A tyrosine on one of the target's helices sat at the heart of this site, with a histidine, a nonpolar patch and several charged side chains around it. The target was a RelE/StbE family addiction module toxin from Alphaproteobacteria, and the binder was a nanobody. Every structure and every effect on binding here came from computation, and none from measurement.

The target sequence was: MRIRATSSAERDLVGIRRYISVDNPRAAQRVVGRIRSSAMRLVDQPEIGRPGERDGTREWVVSGLPYIIVYRVDWTRAEIVLLNVFHGAQDR

The starting nanobody was: EVQLQASGGGLVQAGGSLRLSCAASRSISSLFFNGWYRQAPGKQRELVASIWSKGRTQYPDSVKGRFAISRDNAENTVYLQMNSLKPEDTAVYYCNTIDDDVDPFWGQGTQVTVSS

Backbone model:
């Protein structure tokens, strides 16, 4: 399976980088990198995330970070589609 | 390389308050993120408060207005003030930190039990 990020997920990651850059610009890039690499876990275990709030979606908590990846599995195309990345304190 | 000690849990009646402490083995002024999480039996661990190095805080709606995270750099300690406690706040509470290399470190849990 392969990973594809929607434009919405990419905008979320840009927003996260900008938010963290206020405190630590170098850590901001590393956090985004950790979110992306955490998503690679979904290639091996596509259904490891909990059922999401929207039908057909799943949520994967990035270990040790306050971020949640919202995704869906497209079995027809063998894709993990990243839909959003939220802070765990945000309601969706 | 950061050791965290969470403490301050206990049994409290609904409507009561508790203050949790998370003491760090090194200066917290060099850490850019601290978080408090909780995990009830049979549930996933969830974030309840976060604070960034410049003092920005975030809370989920379930605790917003009732919980407050703070840092005391002089004491190398992160606090969670929990007010207006409800039975659904019963959980093991964990603190964590993230260093500049974005490596997470976790403390031991402290049990909070809220009776009706």

Residues were numbered sequentially along each chain, without an antibody scheme. At the outset, the binder's CDR1 met the target's Ile20, Ala27, Val31 and Pro66. CDR2 lay against the target's Tyr19, Asp23 and His87, while CDR3 reached its Asn24, Arg30, Arg34, Gly64 and Leu65. Each mutant was made from, and compared with, the best design up to that point, the parent sequence.

The first mutant combined p.Gln58Leu in CDR2 with p.Asp100Asn in CDR3, and it ranked about level with the parent sequence. Gln58 had touched the target's Tyr19 and hydrogen-bonded to its His87, whereas leucine kept only the packing against His87. Asn100 made the same hydrogen bond to the target's Asn24 as the aspartate had. Neither mutation was kept.

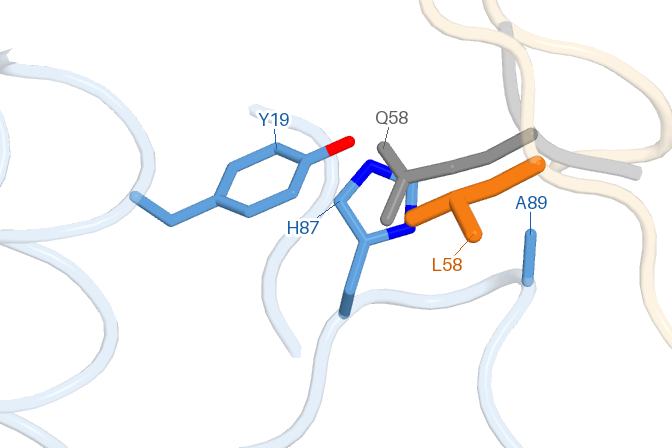
The p.Gln58Leu mutation is shown beside Tyr19, His87 and Ala89, with the old side chain gray, the new one orange and target residues blue. Only one of the repeated predictions is pictured each time, with dashes for its possible hydrogen bonds; the description keeps to bonds found in a majority of the models.

With p.Lys54Asn and p.Tyr59Arg in CDR2 and p.Asp103Ser in CDR3, computed binding went down. Asn54 still bonded to the target's Asp23 but gave up the lysine's contacts with Val22, and the binder's Ser53 lost its bonds to Asp23. Position 59 hardly reached the target either way. Serine could not replace the salt bridge from Asp103 to the target's Arg34, so the cost may have come from either loop.

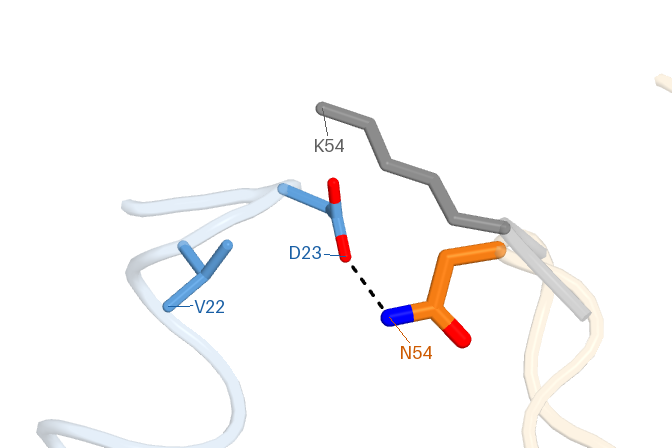
The p.Lys54Asn mutation is shown with the target's Val22 and Asp23.

The pairing of p.Gln58Glu with p.Asp100Asn was predicted to bind better. Glu58 lay against the target's Tyr19 and His87 and now hydrogen-bonded to Tyr19, as a carboxylate readily does with a tyrosine hydroxyl. Asn100 kept the bond to Asn24, and the binder's Trp52 gained contact with the target's Pro66. This mutant differed from the first only at position 58, so glutamate was favored over leucine there. It became the parent sequence, carrying both mutations.

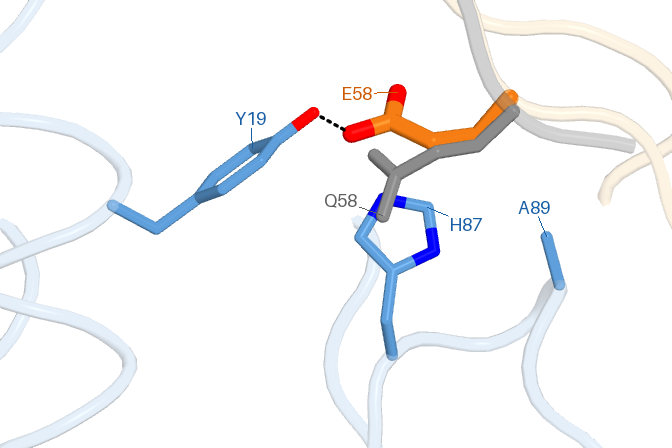
The p.Gln58Glu mutation is shown with the target's Tyr19, His87 and Ala89.

A mutant carrying p.Phe32Leu in CDR1, p.Glu58Leu in CDR2 and p.Ile98Asn in CDR3 ranked far worse. It could not be placed reliably on the target, so its contacts were unknown. In the parent sequence, Phe32 had covered the target's Ile20, Ala27 and Val31, Glu58 had bonded to Tyr19, and Ile98 had rested against Leu65. A polar asparagine may have suited that leucine poorly, but no mutation could be singled out.

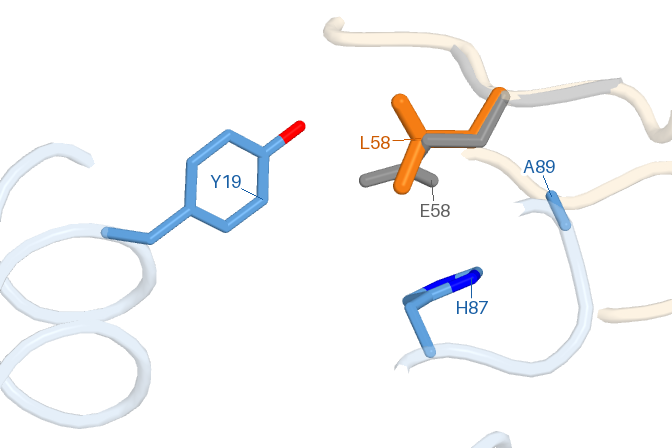
The p.Glu58Leu mutation, laid onto the parent's pose, is shown with the target's Tyr19, His87 and Ala89.

Together, p.Glu58Val and p.Asp103Gln gave a poorer predicted binder. The short valine touched the target's His87 but no longer Tyr19, and neutral Gln103 made no lasting contact where aspartate had paired with Arg34. The binder's Asn96 and Trp106 also let go of the target's Gly64. The lost polar links plausibly outweighed some added packing elsewhere.

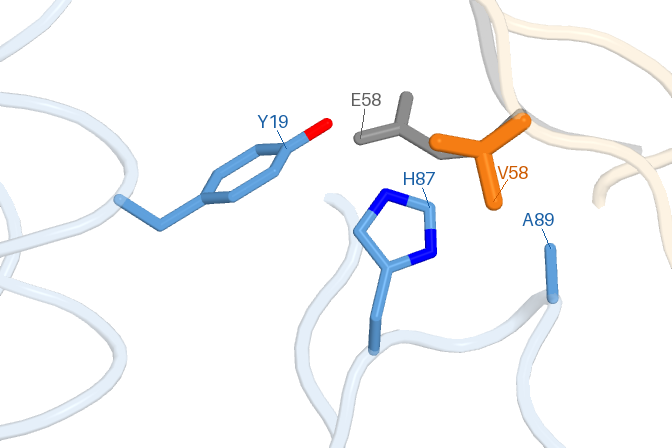
The p.Glu58Val mutation is shown with the target's Tyr19, His87 and Ala89.

The combination of p.Ser53Leu, p.Asp101Leu and p.Asp103Glu was predicted to bind worse. Leu53 made more contact with the target's Asp23 than serine had in the parent's model. In CDR3, however, Leu101 only grazed the target's Arg30, where aspartate had formed a salt bridge, and Glu103 failed to hold Arg34. Losing charge pairing to both arginines at once may have been the cost.

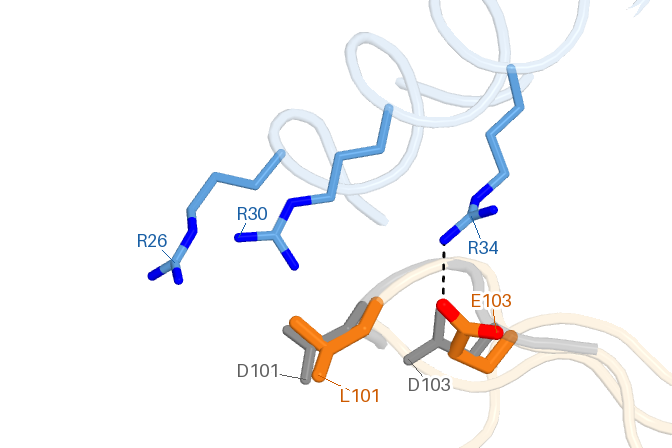
The p.Asp101Leu and p.Asp103Glu mutations are shown with the target's Arg26, Arg30 and Arg34.

Computed binding fell sharply with p.Arg56Phe, p.Asn100Thr and p.Val102Glu, and no trustworthy complex emerged. Arg56 had formed a salt bridge with the target's Asp23 and a hydrogen bond to the Tyr19 backbone, neither of which a phenyl ring could supply. Asn100 had bonded to Asn24. Val102 had nestled against the target's Ala27, Arg30 and Val31, a largely nonpolar spot where a charge might have been costly. Any of these changes could have been responsible.

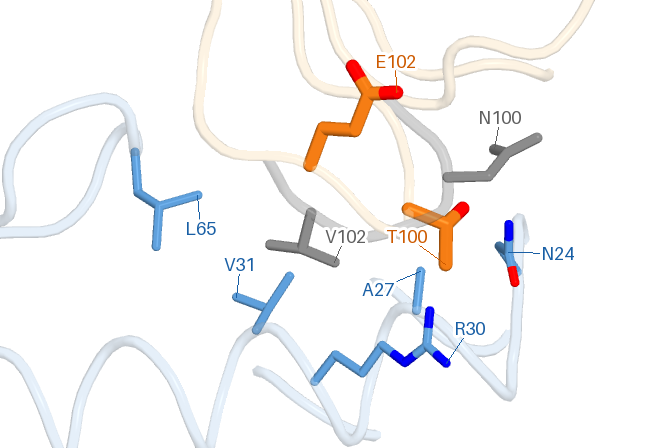
The p.Val102Glu and p.Asn100Thr mutations, laid onto the parent's pose, are shown with the target's Asn24, Ala27, Arg30, Val31 and Leu65.

The mutant with p.Phe32Tyr and p.Ser53Thr was a much poorer predicted binder. Tyr32 left the target's Ile20 and Val31 and lay against Asn24 and Ala27, while Thr53, like the serine, scarcely met Asp23. Despite new contacts elsewhere, the binder's Trp52 lost the target's Tyr19 and its Asn100 lost Asn24. The added hydroxyl may have fitted the nonpolar patch badly, though it was not tested alone.

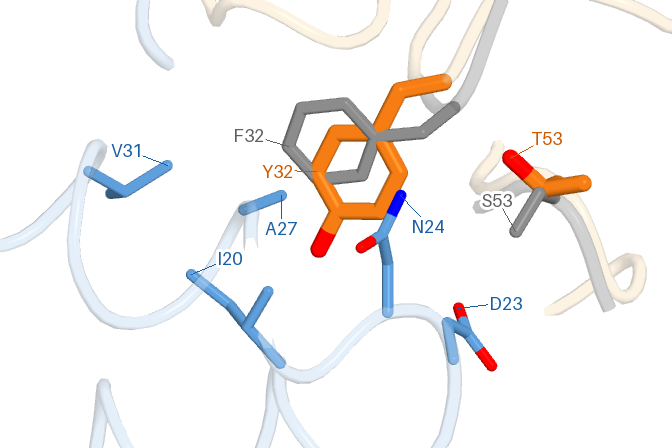
The p.Phe32Tyr and p.Ser53Thr mutations are shown with the target's Ile20, Asp23, Asn24, Ala27 and Val31.

Bringing in p.Phe33Thr, p.Ser53Asn and p.Arg56Pro left the design ranked far worse, with its position on the target uncertain. Phe33 had rested against the target's Pro66, and Ser53 had sat at the edge of Asp23. Proline removed the charge that Arg56 had offered Asp23 and may also have distorted CDR2, but these effects could not be separated.

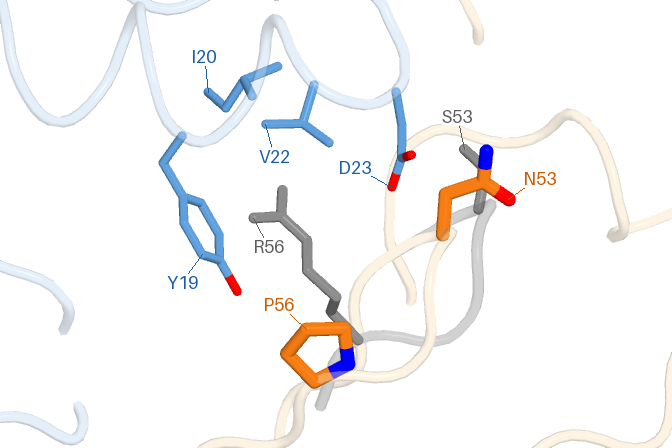
The p.Arg56Pro and p.Ser53Asn mutations are shown with the target's Tyr19, Ile20, Val22 and Asp23.

The mutations p.Trp52Phe and p.Ile98Val lowered computed binding. Tryptophan had spanned the target's Tyr19, Ile20 and Pro66, whereas the smaller ring met Tyr19 and Asp23. The binder's nearby Lys54 lost its hydrogen bonds to Val22 and Asp23. Val98 still touched the target's Leu65, so the contacts pointed more toward position 52, without proving it.

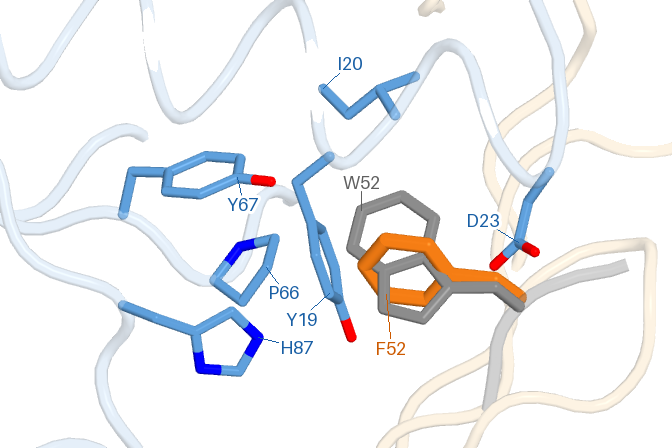
The p.Trp52Phe mutation is shown with the target's Tyr19, Ile20, Asp23, Pro66, Tyr67 and His87.

A mutant with p.Arg56Met, p.Asn96Gln and p.Ile98Trp was predicted to bind much worse. Met56 stayed against the target's Tyr19 but lost the arginine's hydrogen bond and salt bridge. Gln96 preserved the bond to the Gly64 backbone. Trp98 reached beyond the target's Leu65 to Gly64, Val31 and Pro66, while the binder's Phe32 lost Ile20 and Val31. The bulky ring may have gained its contacts at a neighbor's expense.

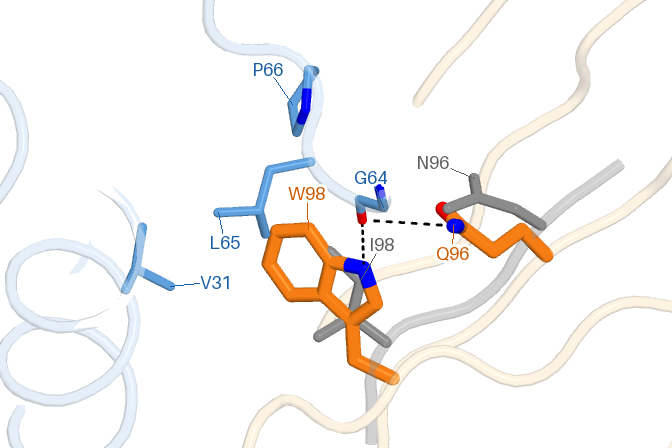
The p.Ile98Trp and p.Asn96Gln mutations are shown with the target's Val31, Gly64, Leu65 and Pro66.

On its own, p.Phe32Leu made a better predicted binder. Leucine kept the target's Ile20 and Ala27 and gave up Val31, so added contact did not explain the gain. Perhaps the smaller nonpolar side chain fitted more comfortably. The result also suggested that Leu32 had not been the main trouble in its earlier combination. This mutant became the parent sequence.

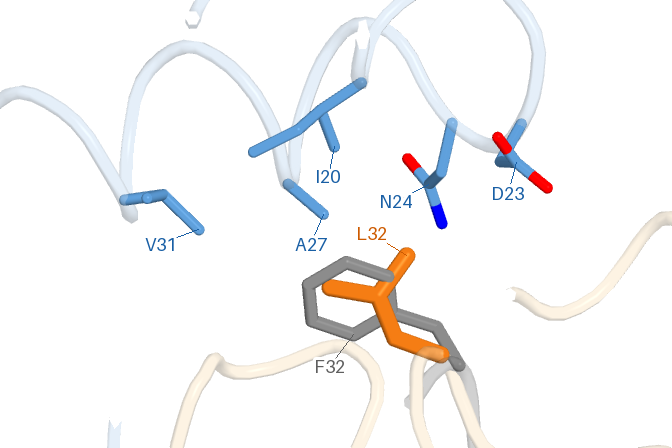
The p.Phe32Leu mutation is shown with the target's Ile20, Asp23, Asn24, Ala27 and Val31.

The single mutation p.Asp103Glu left computed binding essentially unchanged. This time glutamate retained the salt bridge to the target's Arg34, suggesting that either acid could serve when its surroundings allowed. The parent sequence kept Asp103.

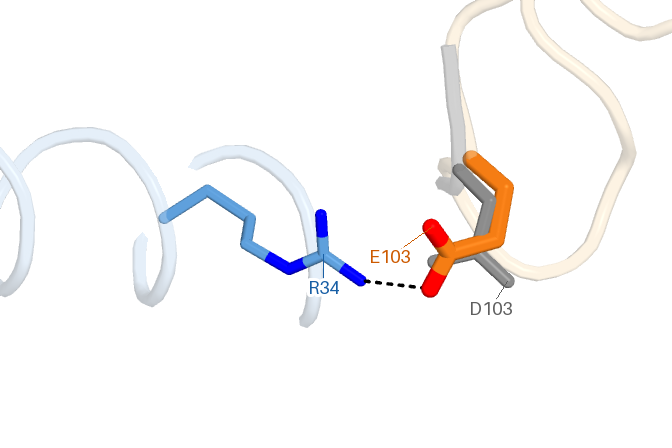
The p.Asp103Glu mutation is shown with the target's Arg34.

With p.Glu58Tyr alone, the design ranked far worse. In this parent's model, glutamate had hydrogen-bonded to the target's Tyr19 and His87. Tyrosine made neither bond and lay against His87, Ala89 and Gln90 instead. Since the smaller leucine had been tolerated in place of glutamine, the ring's bulk probably added to the cost of the lost bonds.

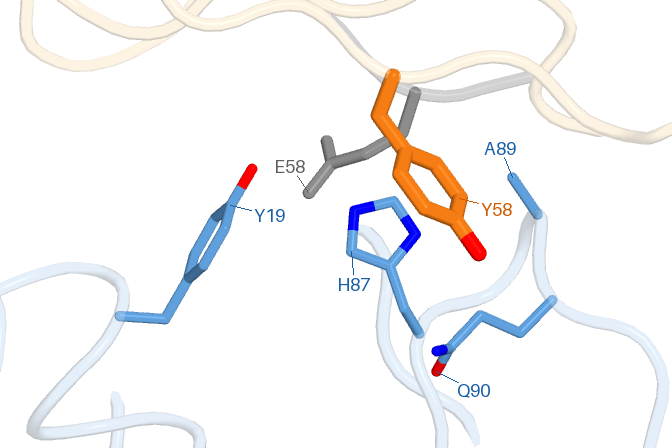
The p.Glu58Tyr mutation is shown with the target's Tyr19, His87, Ala89 and Gln90.

Computed binding dropped steeply with p.Phe33Arg. Both side chains touched the target's Pro66, so the contacts alone gave no explanation. Aromatic rings stack well against proline, and a flexible, charged side chain may have been a poor substitute.

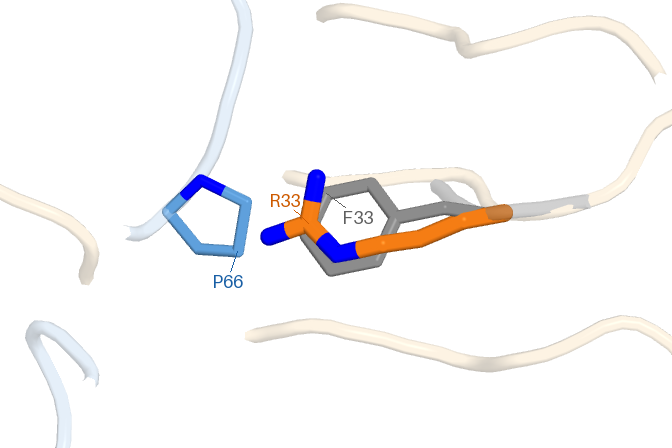
The p.Phe33Arg mutation is shown with the target's Pro66.

The pair p.Trp52Asn and p.Asn100Lys produced a far poorer predicted binder. Asn52 only brushed the target's Tyr19 and lost Ile20 and Pro66, while Lys100 gave up the bond to Asn24. The binder's Ser53 and Lys54 also lost hydrogen bonds to the target's Asp23. As with phenylalanine, a smaller residue at position 52 coincided with a loosened CDR2, suggesting that tryptophan helped seat the loop.

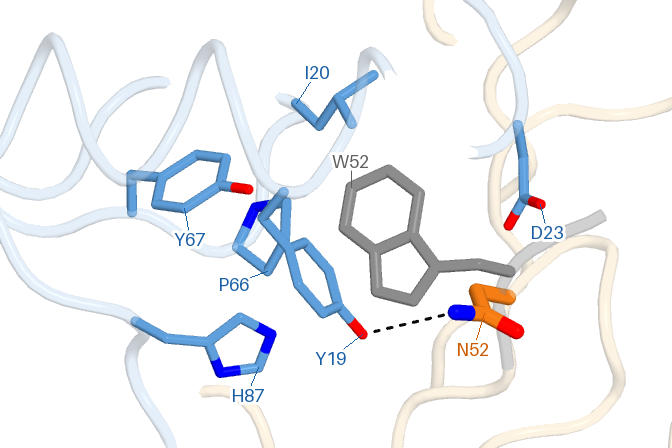
The p.Trp52Asn mutation is shown with the target's Tyr19, Ile20, Asp23, Pro66, Tyr67 and His87.

The mutant combining p.Phe33Tyr, p.Ser50Asp and p.Asp101Phe was predicted to bind better. Tyr33 kept an aromatic ring against the target's Pro66. In CDR2, Asp50 hydrogen-bonded to the target's His87, which serine had hardly reached. Phe101 traded the salt bridge with Arg30 for packing against it, an arrangement that suits a flat ring and an arginine, and the binder's Asn100 gained a backbone hydrogen bond to Arg30. All three mutations were kept, though none could be credited individually.

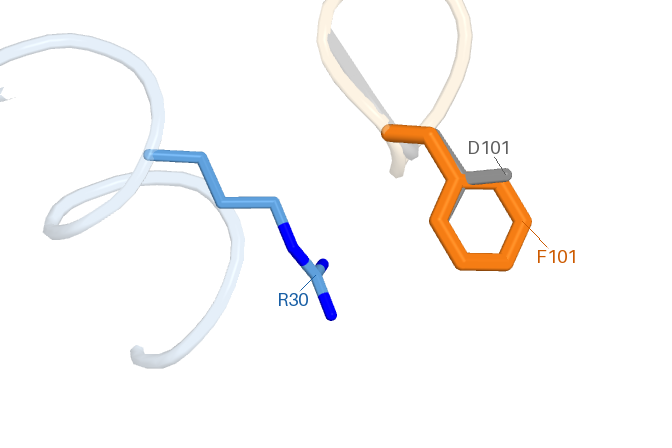
The p.Asp101Phe mutation is shown with the target's Arg30.

That mutant was the best design overall, ranking far better than the start with a confidently predicted interface. It carried p.Phe32Leu, p.Phe33Tyr, p.Ser50Asp, p.Gln58Glu, p.Asp100Asn and p.Asp101Phe.

Its sequence was: EVQLQASGGGLVQAGGSLRLSCAASRSISSLLYNGWYRQAPGKQRELVADIWSKGRTEYPDSVKGRFAISRDNAENTVYLQMNSLKPEDTAVYYCNTIDNFVDPFWGQGTQVTVSS

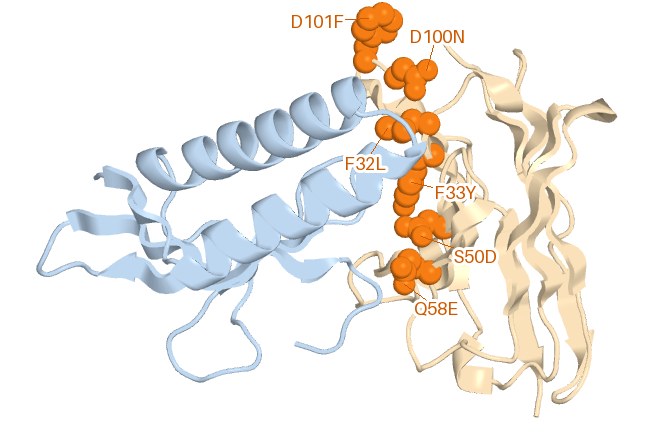
The whole final complex is shown with the target pale blue, the binder pale orange and the side chains that differ from the start as orange spheres.

For this target, the predictions favored nonpolar packing bordered by well-placed polar groups. The clearest preferences in the binder were leucine at 32 against the target's Ile20 and Ala27, an aromatic ring at 33 against Pro66, and glutamate at 58 beside Tyr19 and His87. Combined mutations gave less direct support for Trp52 over the target's Tyr19 and Ile20, Arg56 paired with Asp23, and Asp50 bonded to His87. In CDR3, the favored design placed compact nonpolar residues at 98 and 102 against the target's Leu65 and Val31, asparagine at 100 beside Asn24, and phenylalanine at 101 against Arg30. Either acid at 103 served for Arg34. The predictions argued most firmly against arginine at 33 and tyrosine at 58, and more tentatively against tyrosine at 32, shrinking Trp52, removing the charge at 56, or putting polar or bulky side chains at the nonpolar positions 98 and 102.